Designing a minibinder against an HxlR family transcriptional regulator

The target was an HxlR family transcriptional regulator from Actinomycetes, with this sequence: MAVLERLCEQPERFNELRRDIPPITQKPLAATLRRLERNGIVERTVLSTRPVAVEYRITPLGKTLRTPVDALLGWIDDHAAAMAHARAAFDDGSATAPDR

The binder started from this sequence: SNRRIAFILALPVIDLLLAYEQGETDLDNEEWEVPEEPSPEYKHIYAFARKRNDLKKVVKNGGSPEEVAKAAFEALELAAKVARQ

Co-folded model of the target and the binder:
């Protein structure tokens, strides 16, 4: 891979993250990154052309998503077990009470 | 950090929600590839990729806001799981 794609607040740390994120290929990400760039959430910078290397950075507008997104993801993570328990109880109850 | 990974994975979901709100219609050929037998260490990220693809299909097919919200929530649940792995 001659092209570096960096999608984080600190580009150097993205290379560390790539070890933990599998090689989802750059090709399927292109449309996603293009729309994010078009909406002003990320910006692309060409770092070199020989070899080709590009950087994606989260913009100031994109950073405003941290608070609402982190809150939602945190809520999901904190309550996943409670939701699984509730679903199990509902599914048991719906075997005897078909309408909810 | 784990939260940074989760946020980065949420951005593809936000992209598709914005595409839906903006009436974007050209979403062909945007499937994220999932290997037939992904290694166990990546199983959650590839499960996320499948749910991201499901959301893309709902958006492309003009699904109801309720269908879009459901698919987006399922993808975000997996993004949170990846961040904990």
């Amino acid at each position: 891979m001659a092209v570096l794609e960096r999608l984080c607040e600190q580009p150097e740390r993205f290379n560390e993250l790539r070890r933990d994120i599998p090689p989802i290929t750059q090709k399927p990400l292109a449309a996603t990154l293009r729309r994010l760039e078009r909406n002003g959430i990320v910006e692309r910078t060409v770092l070199s052309t020989r070899p080709v290397a590009v950087e994606y950075r989260i913009t100031p507008l994109g950073k405003t998503l941290r608070t609402p997104v982190d809150a939602l993801l945190g809520w999901i993570d904190d309550h996943a077990a409670a939701m699984a328990h509730a679903r199990a109880a509902f599914d048991d109850g719906s075997a005897t009470a078909p309408d909810r | 950090s784990n939260r940074r990974i989760a946020f980065i994975l949420a951005l593809p979901v936000i992209d598709l929600l914005l595409a839906y709100e903006q009436g974007e219609t050209d979403l062909d050929n945007e499937e994220w590839e999932v290997p037939e037998e992904p290694s166990p260490e990546y199983k959650h990220i590839y499960a996320f990729a499948r749910k991201r693809n499901d959301l893309k299909k709902v958006v492309k097919n003009g699904g109801s806001p309720e269908e879009v919200a459901k698919a987006a929530f399922e993808a975000l649940e997996l993004a949170a799981k990846v961040a904990r792995q």

Every structure and outcome described here was computed, so the verdicts reflect predictions rather than measured affinities.

The first variant changed binder Arg4 to Tyr and Glu33 to Gln, and predicted binding was about the same. Arg4, in the first helix, had sat near the like charge of target Arg13, whereas tyrosine lay against target Cys8, Ile58 and Arg66. Loop position 33 only grazed the target either way. Neither mutation was kept.

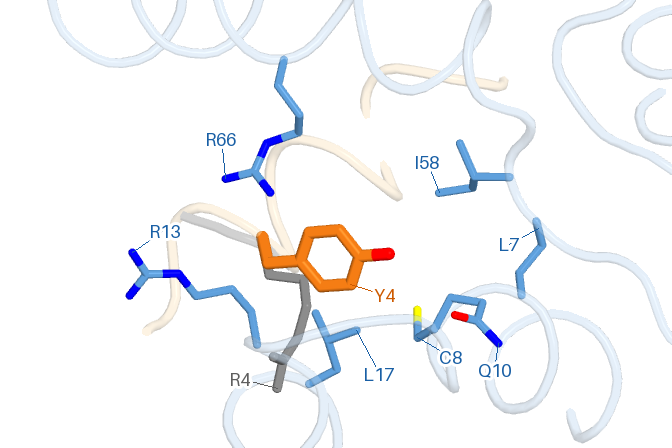
Arg4 to Tyr, with the old side chain gray, the new one orange, and target residues including Cys8, Arg13, Ile58 and Arg66 blue. Here and below, any dashes link polar atoms that lie close in one sampled model; a bond that most other predictions lack is treated as absent in the text.

With binder Phe7 to Met and Ala80 to Glu, predicted affinity was lower. In the first helix, Phe7 had rested on target Leu65, Arg66 and Val69; methionine kept Val69 but otherwise met the target's N-terminus and Leu73. In the third helix, Glu80 brought a negative charge beside target Asp77. Either lost aromatic packing or repulsion could have been responsible.

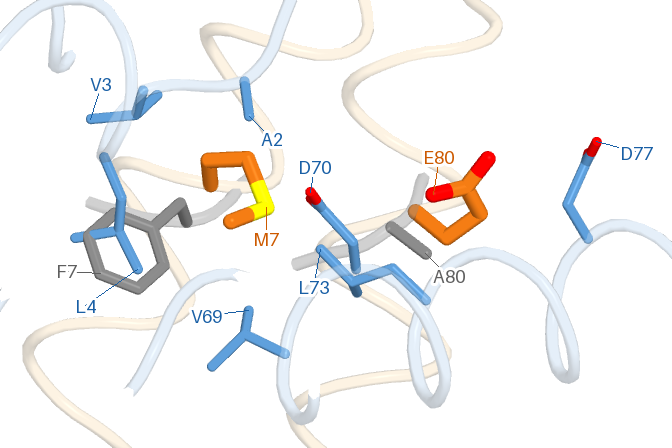
Phe7 to Met and Ala80 to Glu, with target Leu4, Val69, Leu73 and Asp77.

Binder Glu33 to Asp was predicted to be harmless. Both acids only brushed target Thr25, so the shorter loop side chain apparently had little to lose. The starting design remained the best so far.

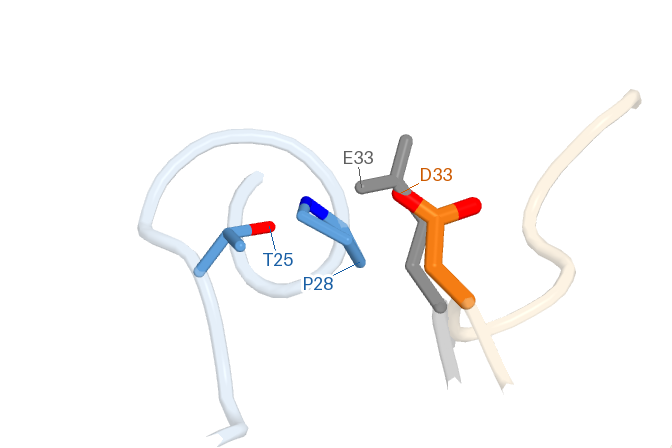
Glu33 to Asp, with target Thr25 and Pro28.

Changing binder Leu18 to Met left predicted affinity essentially unchanged. This first-helix position still touched target Asn39 and now also reached Ile41, but the added contact brought no evident advantage.

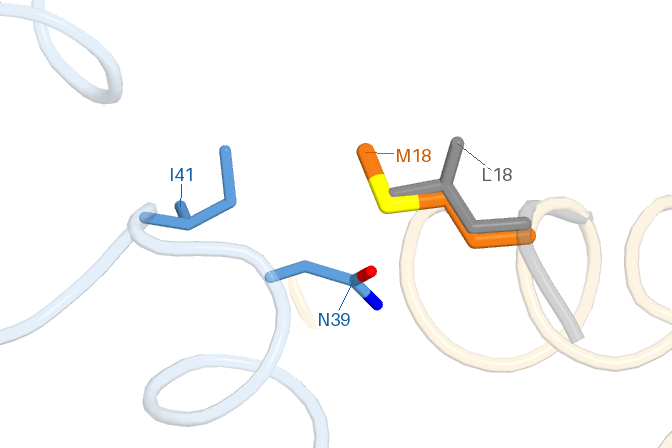
Leu18 to Met, beside target Asn39 and Ile41.

A variant combining binder Asp15 to Glu with Glu33 to Ala was predicted to bind worse. Asp15, in the first helix, had fitted against target Thr32, Arg35 and Leu36, forming a salt bridge to the arginine. The longer glutamate kept that bridge but left Thr32, and binder Glu30 lost its own bridge to target Arg35. Binder Ala33 gained a backbone hydrogen bond with target Pro23. The two mutations' effects could not be separated.

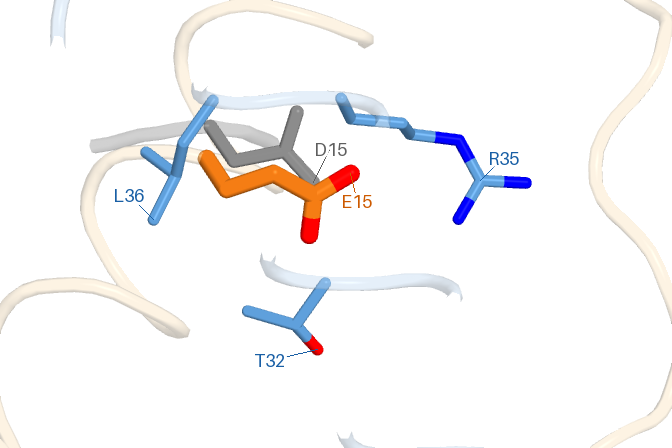
Asp15 to Glu, with target Thr32, Arg35 and Leu36.

After binder Leu11 to Asn, predicted binding was far weaker. This first-helix leucine had made only light contact with target Leu36, Ile41, Ile58 and Leu65, all hydrophobic. The variant could not be placed reliably on the target, leaving no new contacts to interpret. A polar amide may have been costly in those greasy surroundings, or may have destabilized the helix.

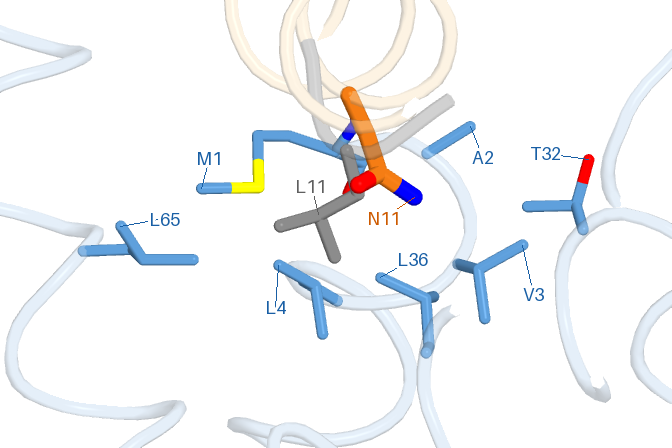
Leu11 to Asn, with target residues including Leu4, Thr32, Leu36 and Leu65.

Binder Tyr42 to Arg made no real difference to predicted binding. Both side chains leaned on target Pro22, suggesting that this loop contact did not require a ring.

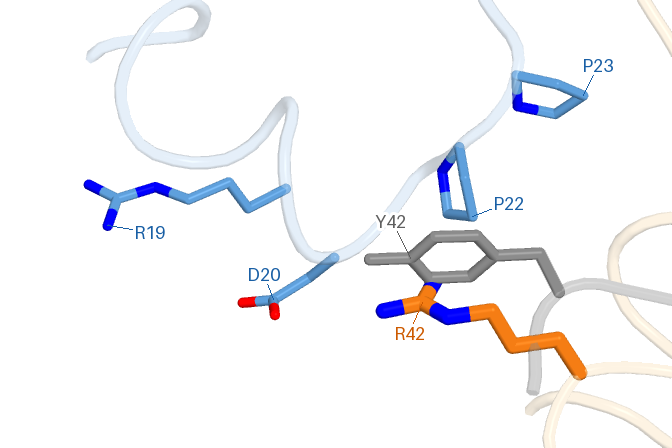
Tyr42 to Arg, near target Arg19, Asp20, Pro22 and Pro23.

Binder Asp15 to Gly was predicted to be harmful. Glycine gave up the salt bridge to target Arg35 and the packing against Thr32 and Leu36. New bridges from binder Glu24 to target Arg35 and binder Glu77 to target Arg87 evidently did not compensate. Glycine's flexibility may also have loosened the helix.

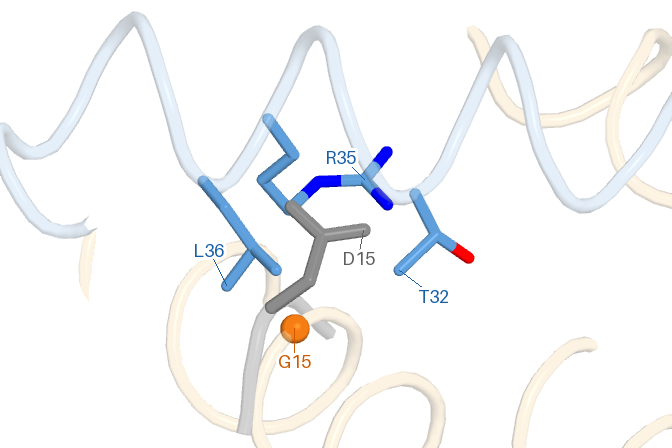
Asp15 to Gly, with target Thr32, Arg35 and Leu36.

Still on the starting design, binder Ala6 to Phe gave higher predicted affinity. Alanine had scarcely reached target Leu73 from the first helix, whereas the ring spread across target Val69, Leu73 and Ile76. Covering that hydrophobic patch probably explained the gain, even though the binder's third helix lost some packing. This became the best design so far.

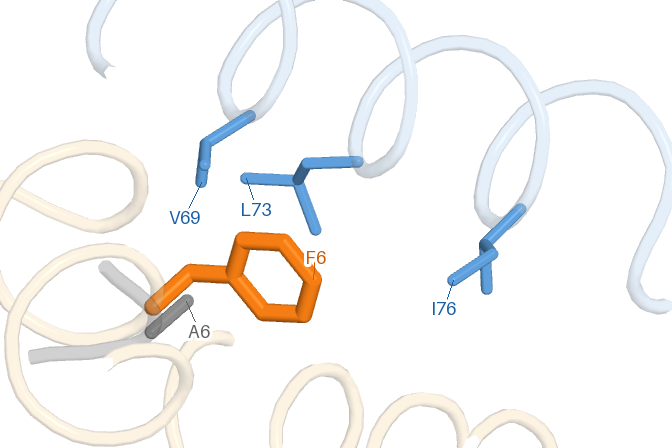
Ala6 to Phe, with target Val69, Leu73 and Ile76.

Taking binder Phe6 to Tyr made predicted binding weaker. Tyrosine held on to target Leu73 but lost Val69 and Ile76. Its hydroxyl, which is costly to bury without a partner, may have drawn the ring off the nonpolar patch. Phe6 stayed.

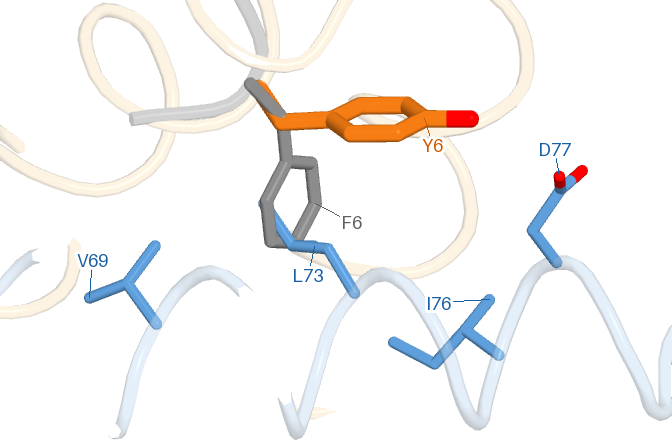
Phe6 to Tyr, with target Val69, Leu73, Ile76 and Asp77.

Predicted affinity held steady with binder Asn2 to Asp. At the start of the first helix, asparagine had just skimmed target Leu73, and aspartate made no lasting contact. The mutation was not retained.

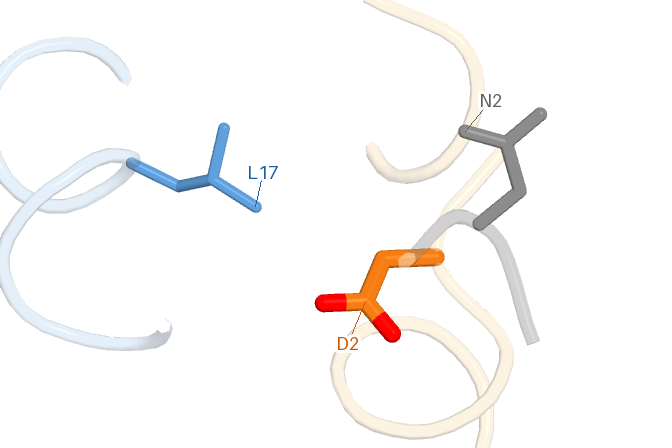
Asn2 to Asp, with target Leu17.

Binder Pro12 to Phe was predicted to be helpful. Proline had hardly touched target Thr32, while phenylalanine settled among target Ile21, Ile24, Leu29 and Thr32. Nearby, binder Asp15 gained a hydrogen bond to target Thr32, and binder Trp32 reached target Ile21 and Pro23. The ring plausibly filled a hydrophobic hollow, and removing proline may also have steadied the first helix. The best design so far now carried Phe6 and Phe12.

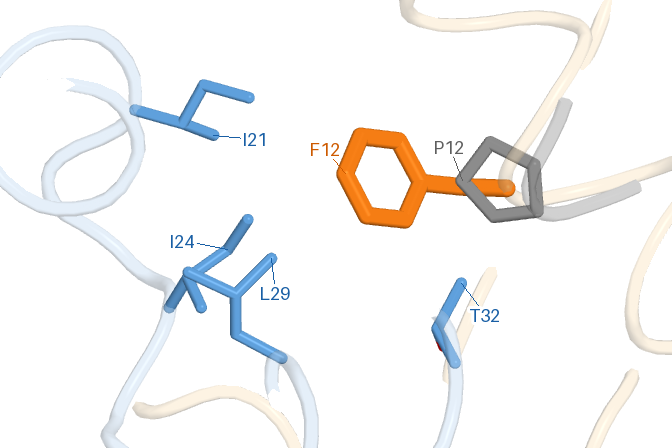
Pro12 to Phe, with target Ile21, Ile24, Leu29 and Thr32.

The variant with binder Lys57 to Ser was predicted to bind about as well. Neither residue at this second-helix position made steady contact with the target, and lysine stayed.

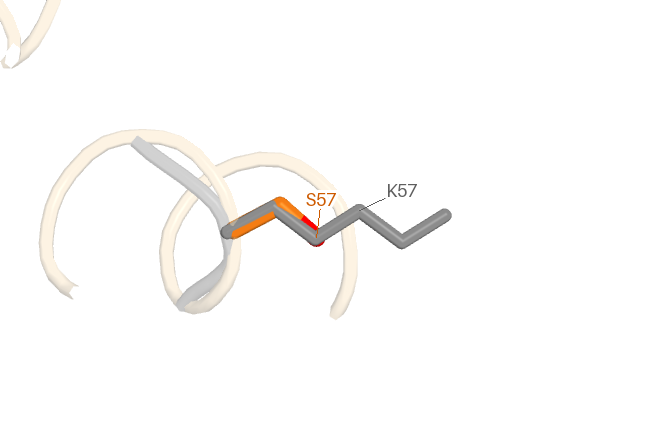
Lys57 to Ser, with no target residue close enough to draw.

Binder Ser1 to Gly was also neutral for predicted binding. A backbone hydrogen bond to target Glu5 disappeared, suggesting that this bond at the tip of the chain was worth little.

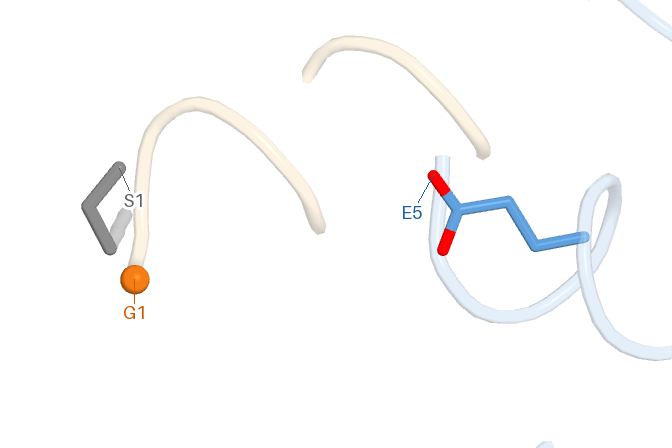
Ser1 to Gly, with target Glu5.

Changing binder Phe7 to Val led to lower predicted affinity. The ring had spanned target Cys8, Ile58, Leu65, Arg66 and Val69, of which valine reached only Val69. Binder Phe6 and Phe73 also slipped off target Ile76. Hydrophobic character alone seemed insufficient here, as the small, branched side chain could not cover the same surface.

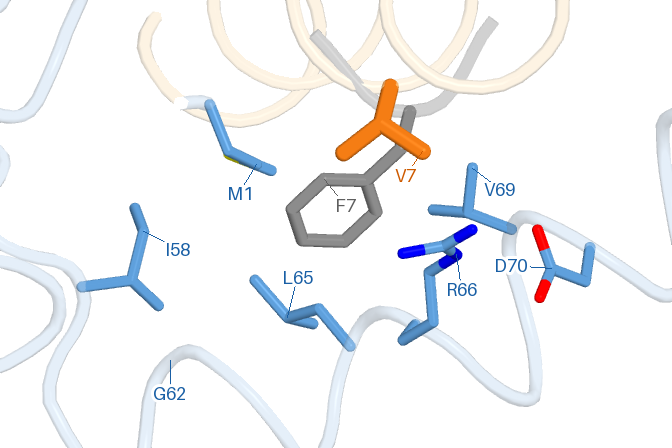
Phe7 to Val, with target residues including Ile58, Leu65, Arg66 and Val69.

Binder Glu24 to Val left predicted binding much as it was. The loop lost its salt bridge to target Arg38, and valine found no stable partner. Exposed charge pairs compete with water, which may explain why this one was dispensable.

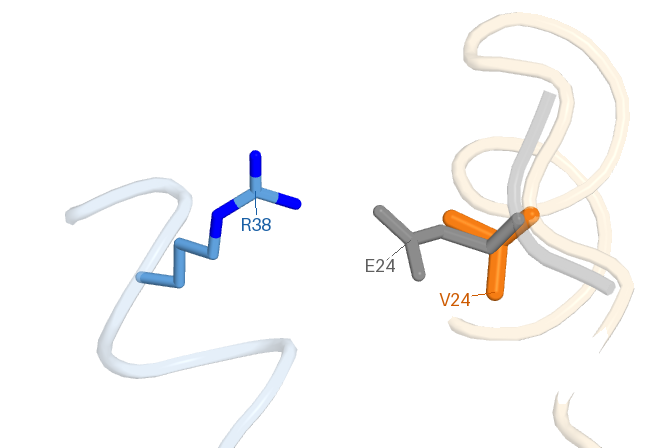
Glu24 to Val, with target Arg38.

Shortening binder Glu30 to Asp was predicted to be harmless. This loop residue no longer lay against target Ala31, but either acid could reach target Arg35 for a salt bridge.

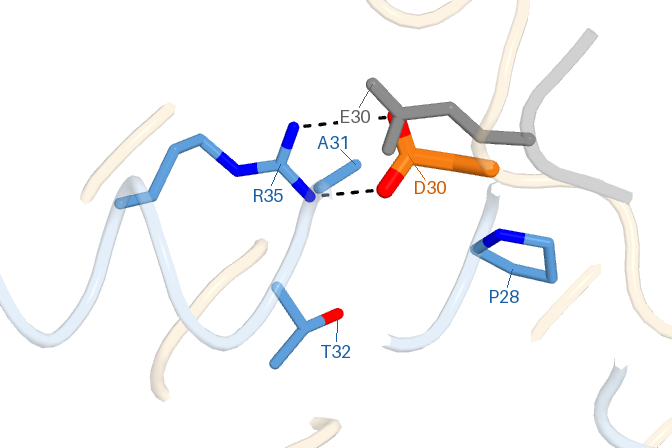
Glu30 to Asp, with target Pro28, Ala31, Thr32 and Arg35.

With binder Gln22 to His, predicted affinity was similar again. Near the end of the first helix, glutamine's hydrogen bond to target Asn39 gave way to a glancing touch, while binder Leu18 gained packing against that asparagine. The best design so far still held only the Phe6 and Phe12 mutations.

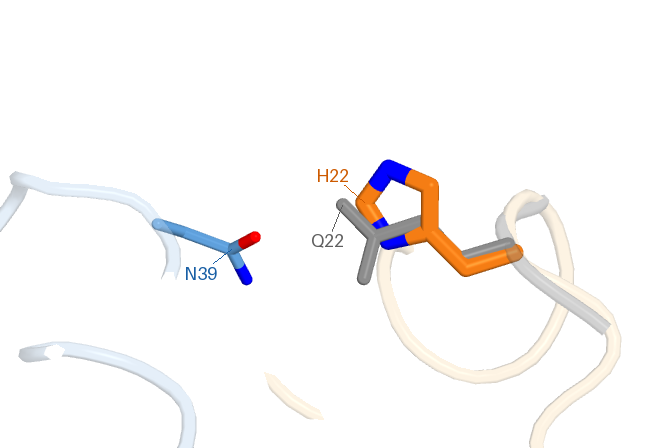
Gln22 to His, with target Asn39.

Pairing binder Arg4 to Lys with Glu33 to Asp made predicted binding stronger. Lysine preserved arginine's contact with target Glu5 and its salt bridge to Glu9, and added packing against target Cys8. Binder Asp33 kept a backbone hydrogen bond with target Pro23 but let go of Thr25. Glu33 to Asp alone had been neutral, which hinted at the lysine, but that was on the starting design, so the credit remained uncertain. Both mutations were kept.

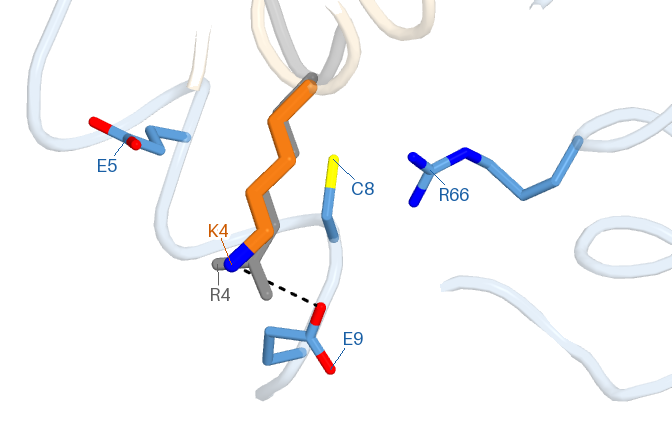
Arg4 to Lys, with target Glu5, Cys8, Glu9 and Arg66.

That variant was the best overall, combining Arg4 to Lys, Ala6 to Phe, Pro12 to Phe and Glu33 to Asp. It was predicted to bind far better than the starting design, with a confidently modelled interface, and had this sequence: SNRKIFFILALFVIDLLLAYEQGETDLDNEEWDVPEEPSPEYKHIYAFARKRNDLKKVVKNGGSPEEVAKAAFEALELAAKVARQ

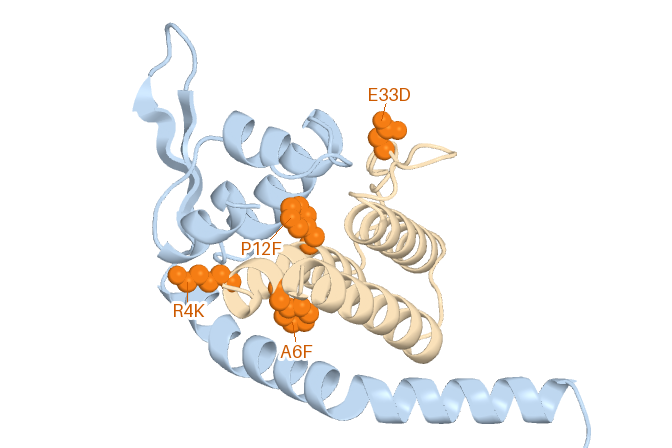
The whole final complex, with the target pale blue, the binder pale orange, and side chains that differ from the start as orange spheres.

So what did this target want from a binder? Above all, the predictions favored large nonpolar side chains along the binder's first helix. Binder Phe6 covered target Val69 and Leu73, binder Phe7 lay across target Ile58, Leu65, Arg66 and Val69, and binder Phe12 sat among target Ile21, Ile24, Leu29 and Thr32. They also favored keeping binder Leu11, whose light contacts understated the cost of replacing it with asparagine.

Around that core, the predictions favored binder Asp15, a short acid facing target Thr32 and Arg35, and binder Lys4 beside target Glu9, in company with Asp33 in the binder's loop. Binder positions 1, 2, 18, 22, 24, 30, 42 and 57 tolerated the substitutions tried, even where a hydrogen bond or salt bridge was lost. The things to avoid, by these predictions, were adding polarity to the core, as with tyrosine at binder position 6 or asparagine at 11, and cutting back well-fitted side chains, as with valine at 7 or glycine at 15.